Designing a minibinder for a Spongiibacter Hpt domain-containing protein

Target sequence: MTTIDQQQYDELRRVMGSDIGVLVASFERDCQQRIADAQDAFAANDFERLRRIAHTLKGGALGMAALALAEECKCLEGAAKDTDSAAANLALRRVEEHLATTLRVLRERC

Starting binder, 77 residues: GYGAIIAKLKSLVEDDGKDKIMEIIIEVENDPEAVKEVIEALEEDLAKLIAKGPESSPFLVKFVEVLIKQLKEKLAQ

This is the structural model for those sequences.
């Protein structure tokens, strides 16, 4: 599974023009904040909040053509919906790992 | 026409809709009247996102704002 769908990202860059850099920076900031919030929600056993955070992360990832990250966010959303603490912990860690890779690729291809 | 395609833009709350935005825009980009309709749909979506307040993604709001801006600039050319 590719980190970024390159065709979709190229189309996004063409449509957004010079504003693509602003969008990548905004996405990075949003994701960093939401990961922190997800960690807090998990530590508090607040699985409904965790589900909502994962849903939001998934939407942002889809908008940026980050399909692999979006799939991991979907897994986190599902685990949170099921209140499956072990699965949610694993999925949150995978989201964190995939986010780091995704942001590096988006910045490099900005 | 473009009615069915534009209607899909107005349901951006679905996960599939967000990854479909660029497909729709690319399909209609060379038809100025269709682009105007896309802008109107996106402006409706933006209003909904803002009305959601704290549950809305600041990134998604920015994404839609920039997209509307770019489409309007394209129409002005």
């Amino acid at each position: 599974m590719t980190t970024i769908d390159q065709q979709q990202y190229d189309e996004l860059r063409r449509v957004m023009g010079s504003d693509i850099g602003v969008l990548v920076a905004s996405f990075e900031r949003d994701c960093q904040q939401r990961i922190a919030d997800a960690q807090d929600a998990f530590a508090a056993n607040d699985f409904e909040r965790l589900r909502r955070i994962a849903h939001t992360l998934k939407g942002g990832a889809l908008g940026m053509a980050a399909l692999a990250l979006a799939e991991e966010c979907k897994c986190l959303e599902g685990a949170a919906k099921d209140t499956d603490s072990a699965a949610a912990n694993l999925a949150l860690r995978r989201v964190e790992e995939h986010l780091a890779t995704t942001l590096r690729v988006l910045r490099e291809r900005c | 026409g473009y009615g069915a395609i534009i209607a899909k833009l107005k349901s951006l709350v679905e996960d599939d809709g967000k990854d479909k935005i660029m497909e729709i825009i690319i399909e209609v980009e060379n038809d100025p009247e269709a682009v105007k309709e896309v802008i109107e749909a996106l402006e409706e979506d933006l209003a909904k996102l803002i009305a959601k307040g704290p549950e809305s993604s600041p990134f998604l709001v920015k994404f839609v704002e920039v997209l509307i801006k770019q489409l309007k600039e394209k129409l002005a050319q």

The site on this Hpt domain-containing protein is helical. Binder helix 4 lays Phe59, Phe63, Val66 and Leu67 across a largely nonpolar surface that includes target Leu12, Met16, Leu23, Phe27 and Met64, while helix 2 covers target Val15. Salt bridges join binder Glu29 to target Arg14 and binder Lys69 to target Asp19.

All structures and outcomes here are computed predictions, not laboratory measurements. Each trial edits the parent, meaning the best binder so far.

Trial 1. Phe63 packs against target Leu12, Met16, Leu23 and Gly63, and Gln70 hydrogen-bonds to target Asp19 and the Met16 backbone. What do Phe63→Met and Gln70→Met do? Result: Predicted affinity is far lower, and the parent stays. No reliable pose emerges. Losing an aromatic ring, losing hydrogen bonds, or both could be responsible.

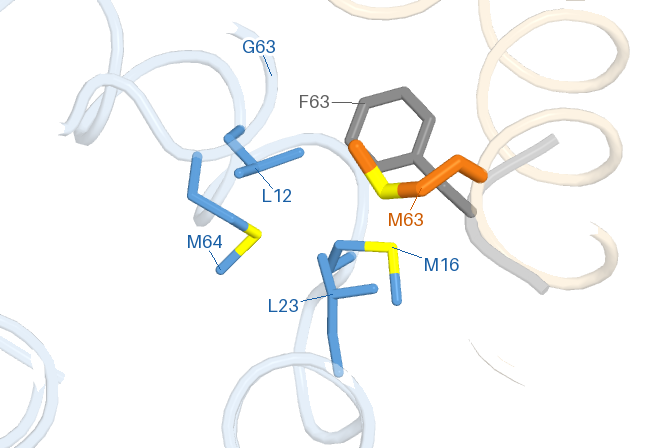
Phe63→Met near target Leu12, Met16 and Leu23, with the old side chain gray, the new one orange and target residues blue. Only one of the repeated predictions is pictured each time, with dashes for its possible hydrogen bonds; the description keeps to bonds found in a majority of the models.

Trial 2. Lys62 grazes target Val22, Leu23 and Ser26; Val66 contacts target Met16, Asp19 and Leu23; Leu67 rests on the same Met16. How do Lys62→Tyr, Val66→Tyr and Leu67→Ile fare? Result: The edits are dropped, with predicted affinity much lower. The binder cannot be placed with confidence. Two added rings may crowd helix 4 against the target, though no edit is isolated.

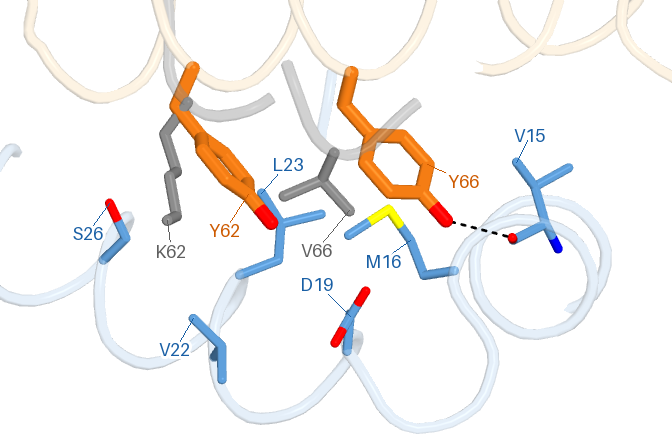
Val66→Tyr and Lys62→Tyr beside target Met16, Asp19, Val22 and Leu23.

Trial 3. Val13, in helix 1, has no lasting target contact, while Phe63 sits among target Leu12, Met16 and Leu23. What follows from Val13→Gln with Phe63→Val? Result: Predicted affinity is far lower, so neither is kept. The pose is uncertain. Valine is probably too short to replace the ring, but Gln13 might also disturb the binder's fold.

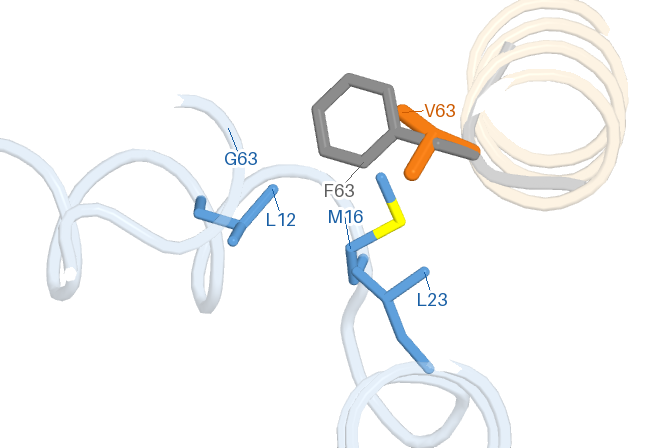
Phe63→Val with target Leu12, Met16, Leu23 and Gly63.

Trial 4. Lys18, in helix 2, lies against target Gly59. What does reversing its charge with Lys18→Glu do? Result: The parent stays, as predicted affinity is much lower. Glu18 finds no steady partner and the binder shifts, separating its Asp19 from target Leu62 and its Met22 from target Leu12 and Val15. In this parent, the cost seems to come from displacing helix 2.

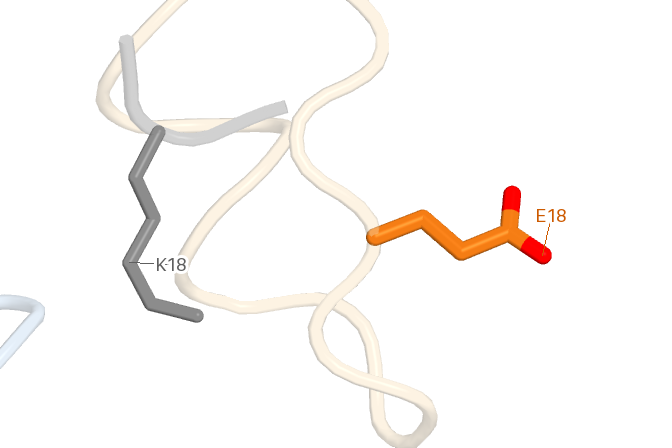
Lys18→Glu, with the old binder laid onto the new pose and no target residue close enough to draw.

Trial 5. Val66 touches target Met16, Asp19 and Leu23. Does the extra carbon of Val66→Leu matter? Result: Predicted affinity is essentially unchanged, and the edit is not adopted. Leu66 meets the same residues, suggesting that either aliphatic side chain fits here.

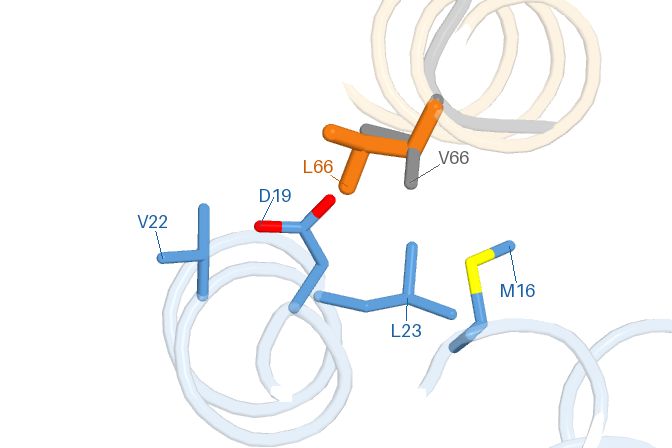
Val66→Leu against target Met16, Asp19, Val22 and Leu23.

Trial 6. Glu29, in helix 2, pairs with target Arg14. What happens when Glu29→Asp keeps the charge on a shorter side chain? Result: Predicted affinity is far lower, and Glu29 stays. The salt bridge disappears and the pose moves, bringing binder Tyr2 and Ile5 onto target Val15 while helix 2 loses contacts. Aspartate probably lacks the reach to hold the original arrangement.

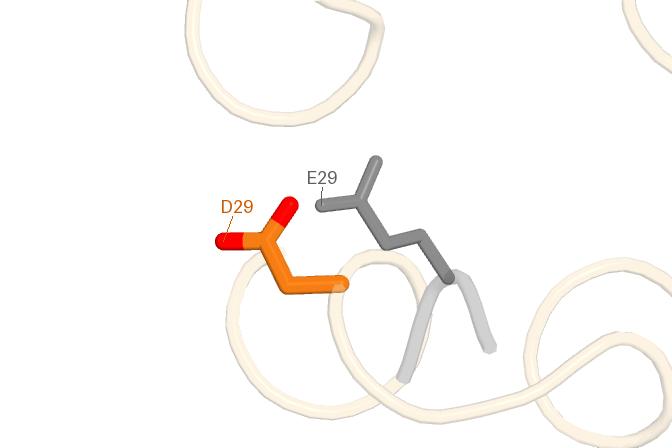
Glu29→Asp, with the old binder overlaid on the new pose and no target residue within drawing range.

Trial 7. Phe59 nestles among target Leu23, Ser26, Phe27, Asp30, Gly60 and Met64; a turn away, Phe63 covers target Leu12 and Met16. What comes of Phe59→Trp with Phe63→Gly? Result: The pair gives much lower predicted affinity and is discarded. No dependable pose is found. Tryptophan may be too bulky, while glycine removes a packing side chain and can weaken a helix; either could suffice.

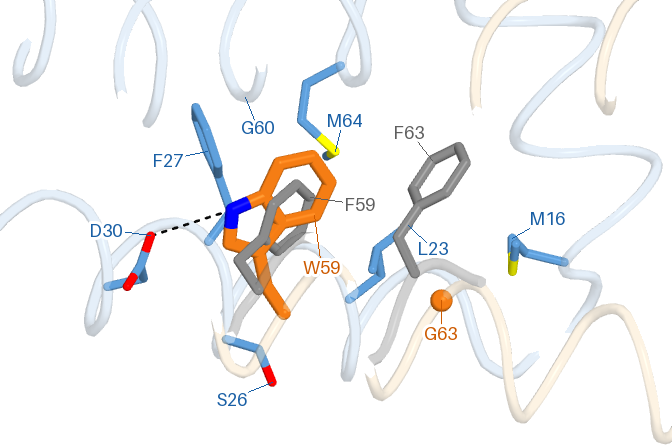
Phe59→Trp and Phe63→Gly with target Met16, Leu23, Phe27 and Met64.

Trial 8. Ser57, in the loop before helix 4, only brushes target Asp30, Arg34 and Thr56. How does Ser57→Asp fare between those opposite charges? Result: Predicted affinity is higher, making this the new parent. Asp57 forms a salt bridge with target Arg34, which apparently outweighs repulsion from target Asp30. Elsewhere, binder Lys18 moves from target Gly59 to Gly63, Val66 leaves target Leu23, and Gln70 loses its bond to the target backbone.

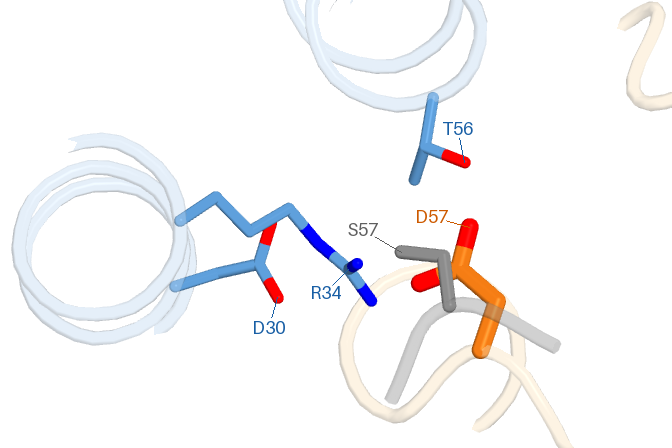
Ser57→Asp beside target Asp30, Arg34 and Thr56.

Trial 9. In helix 2, Lys18 now touches target Gly63, and Met22 covers target Leu12 and Val15. What do Lys18→Glu and Met22→Leu do together? Result: Both are carried forward, with higher predicted affinity. Leu22 keeps methionine's partners, while Glu18 skims target Gly59, Gly60 and Gly63. The less flexible leucine may steady the packing. However, the parent has also gained Asp57 since trial 4, so the different outcome cannot be assigned to Leu22 alone.

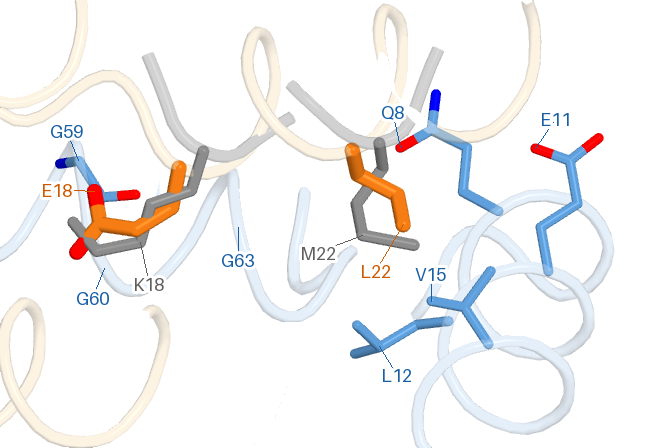
Met22→Leu and Lys18→Glu with target Leu12, Val15, Gly59 and Gly63.

Trial 10. Loop residue Asp16 lightly touches target His55, Thr56 and Gly59. Gln70 hydrogen-bonds to target Asp19 and, once again, the Met16 backbone. What is the effect of Asp16→Tyr with Gln70→His? Result: Predicted affinity is lower, so the parent stands. Tyr16 packs against target His55 and Thr56, and His70 preserves glutamine's hydrogen bonds. These contacts do not explain the decline.

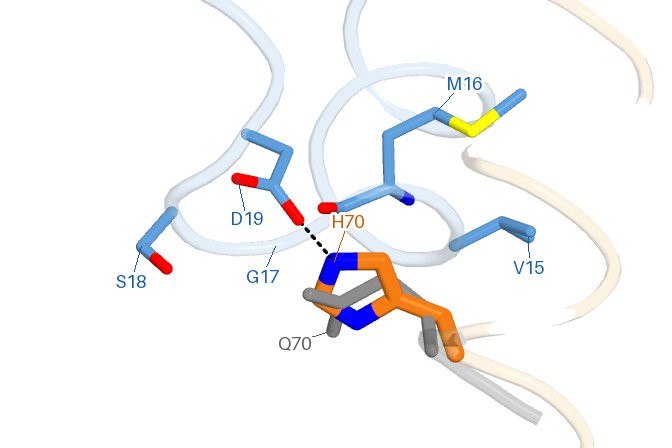
Gln70→His near target Val15, Met16 and Asp19.

Trial 11. Phe63 contacts target Leu12, Met16 and Leu23. What does adding a hydroxyl through Phe63→Tyr do? Result: Predicted affinity stays about level, and Phe63 is retained. Tyr63 keeps those partners and reaches target Gly63, while binder Asp57 gains target Thr56. The shared ring probably does the work, consistent with the losses in variants lacking it.

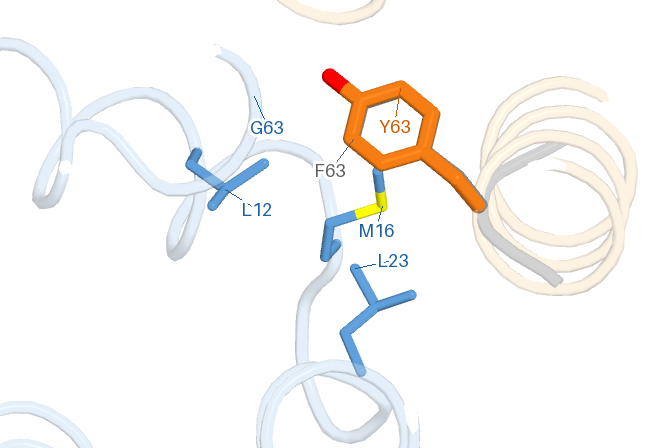
Phe63→Tyr among target Leu12, Met16, Leu23 and Gly63.

Trial 12. Asp16 is in glancing contact with target His55, Thr56 and Gly59, and Val35, in helix 3, has no steady target partner. How do Asp16→Tyr and Val35→Ala fare? Result: Neither is kept, because predicted affinity is far lower. Neither new residue holds a target contact, although binder Gln70 gains target Val15. Alanine might weaken the binder's internal packing, but the interface offers no clear cause.

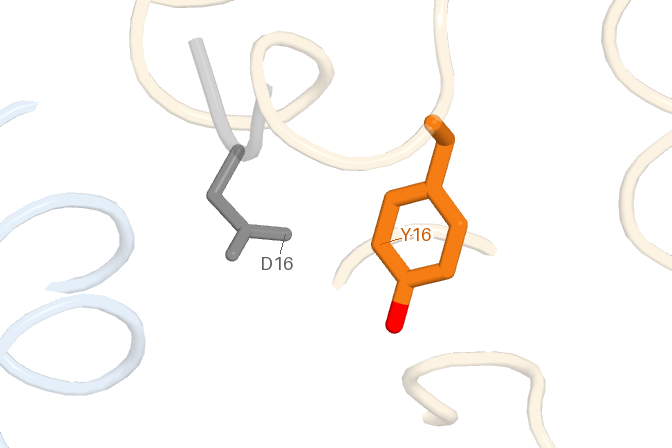
Asp16→Tyr, with the old binder superimposed on the new pose and no target residue near enough to show.

Trial 13. Binder Asp19, in helix 2, rests on target Leu62, and Asp57 pairs with target Arg34. What happens when Asp19→Asn and Asp57→Trp remove both charges? Result: Predicted affinity is lower, and both aspartates stay. Asn19 touches target Gly59, and Trp57 spreads over target Asp30, Arg34, Thr56 and Gly60. The added packing may not repay the lost salt bridge, though Asn19 could contribute.

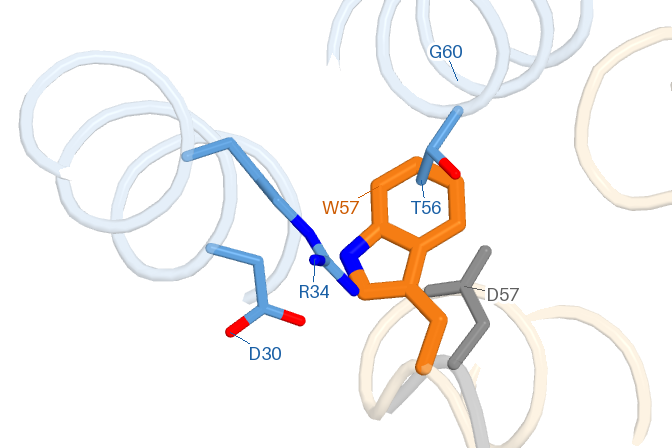
Asp57→Trp with target Asp30, Arg34, Thr56 and Gly60.

Trial 14. Asp45, in helix 3, makes no lasting target contact, while Pro58, at the start of helix 4, grazes target Asp30 and Arg34. What follows from Asp45→Glu with Pro58→Ala? Result: Higher predicted affinity makes this the parent. Glu45 remains without a target partner, and Ala58 only brushes target Ser26, Asp30 and Arg34. Binder Lys69 gains packing against target Asp19, while Phe63 loses target Leu12. Helix 4 may settle differently without proline, but the contacts leave the gain unexplained.

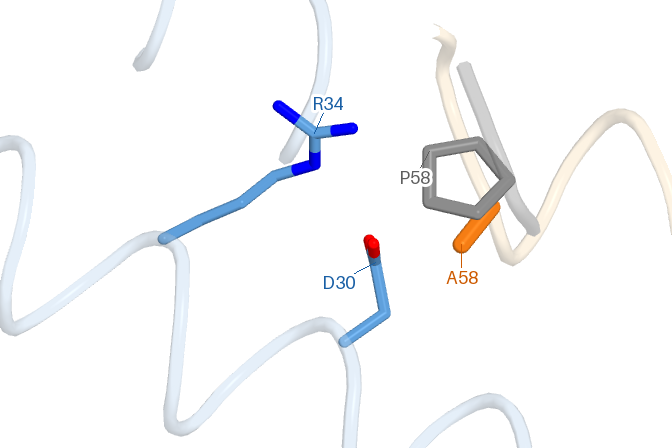
Pro58→Ala beside target Asp30 and Arg34.

Trial 15. Asp16 now packs against target His55 and Thr56. What does the smaller, neutral side chain of Asp16→Ser do? Result: Predicted affinity is much lower, and the edit is dropped. Ser16 loses hold of the target and the pose shifts. Binder Asp15 gives up its backbone hydrogen bond to target His55, helix 2 leaves target Gly59 and Leu62, and helix 1 meets target Gln8, Glu11 and Val15. Serine may be too small to brace this loop.

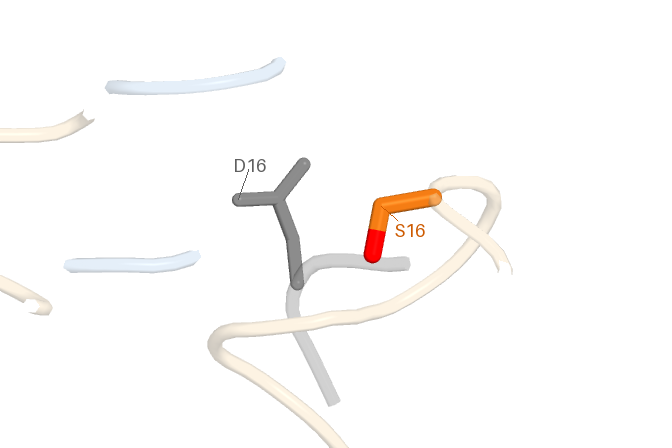
Asp16→Ser, with the old binder laid over the new pose and no target residue close enough to appear.

Trial 16. Asp16 lies on target His55 and Thr56, Val66 touches target Met16 and Asp19, and Gln70 hydrogen-bonds to that same pair. How do Asp16→Tyr, Val66→Leu and Gln70→His fare together? Result: Predicted affinity is higher, and all three enter the parent. Tyr16 keeps aspartate's partners, Leu66 extends to target Leu23, and His70 lies against target Val15, hydrogen-bonding to its backbone. Binder Asp57 also escapes the like charge of target Asp30. These edits brought no gain in trials 5 and 10, so their value probably depends on one another or on the changed parent.

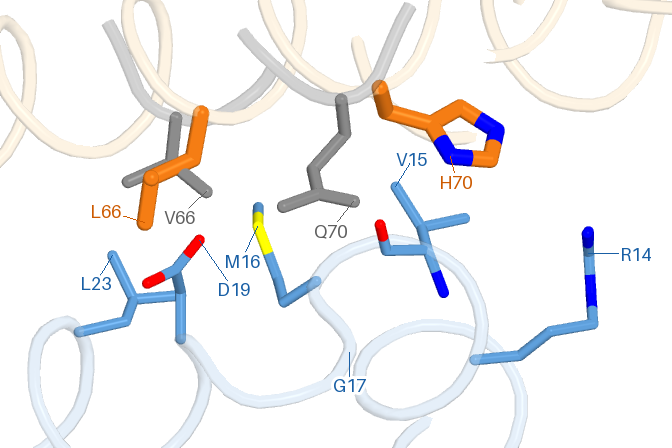
Gln70→His and Val66→Leu with target Val15, Met16, Asp19 and Leu23.

Trial 17. Phe59 sits among target Leu23, Ser26, Phe27, Asp30, Gly60 and Met64, and Phe63 contacts target Met16 and Leu23. What do Phe59→Asn and Phe63→Leu do? Result: Predicted affinity is far lower, so both rings stay. Asn59 retains only target Phe27 and Asp30, Leu63 retains only target Leu23, and binder Tyr16 loses target Thr56. The smaller side chains probably leave the nonpolar surface poorly covered, though their separate costs are unknown.

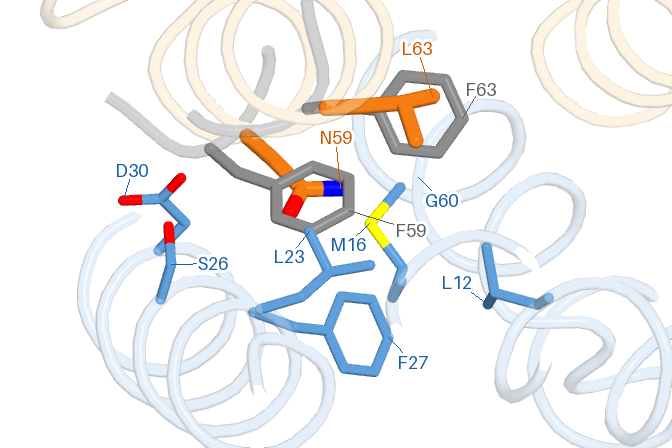
Phe59→Asn and Phe63→Leu with target Met16, Leu23, Phe27 and Asp30.

The best design overall comes from trial 16, with a confidently modelled interface and far higher predicted affinity than the start. It carries Asp16→Tyr, Lys18→Glu, Met22→Leu, Asp45→Glu, Ser57→Asp, Pro58→Ala, Val66→Leu and Gln70→His.

Final binder: GYGAIIAKLKSLVEDYGEDKILEIIIEVENDPEAVKEVIEALEEELAKLIAKGPESDAFLVKFVELLIKHLKEKLAQ

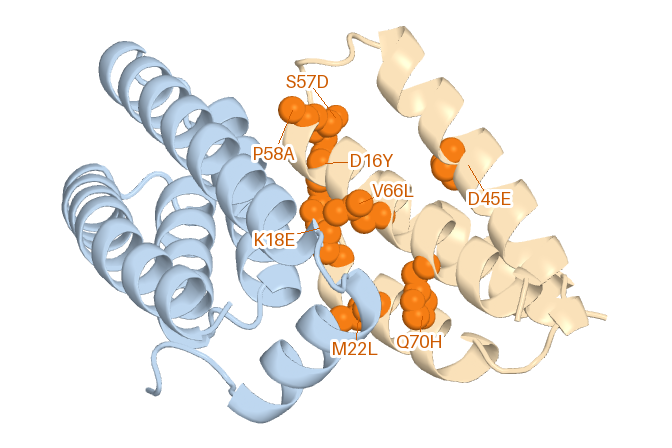
The final complex, with the target pale blue, the binder pale orange and side chains that differ from the start as orange spheres.

The predictions favor an aromatic core on binder helix 4: phenylalanine at 59 against target Leu23, Phe27 and Met64, and phenylalanine or tyrosine at 63 against target Met16 and Leu23. Binder leucines at 22, 66 and 67 extend this nonpolar cover. Around it, they favor binder Glu29 reaching target Arg14, Asp57 pairing with target Arg34, and Lys69 with target Asp19. Binder Tyr16 against target His55 and His70 against target Val15 are favored only in the final combination.

The predictions argue against shortening binder Glu29, shrinking position 16 to serine, and combinations that remove the ring at 63, put tyrosines at 62 and 66, or trade the salt bridge at 57 for bulk.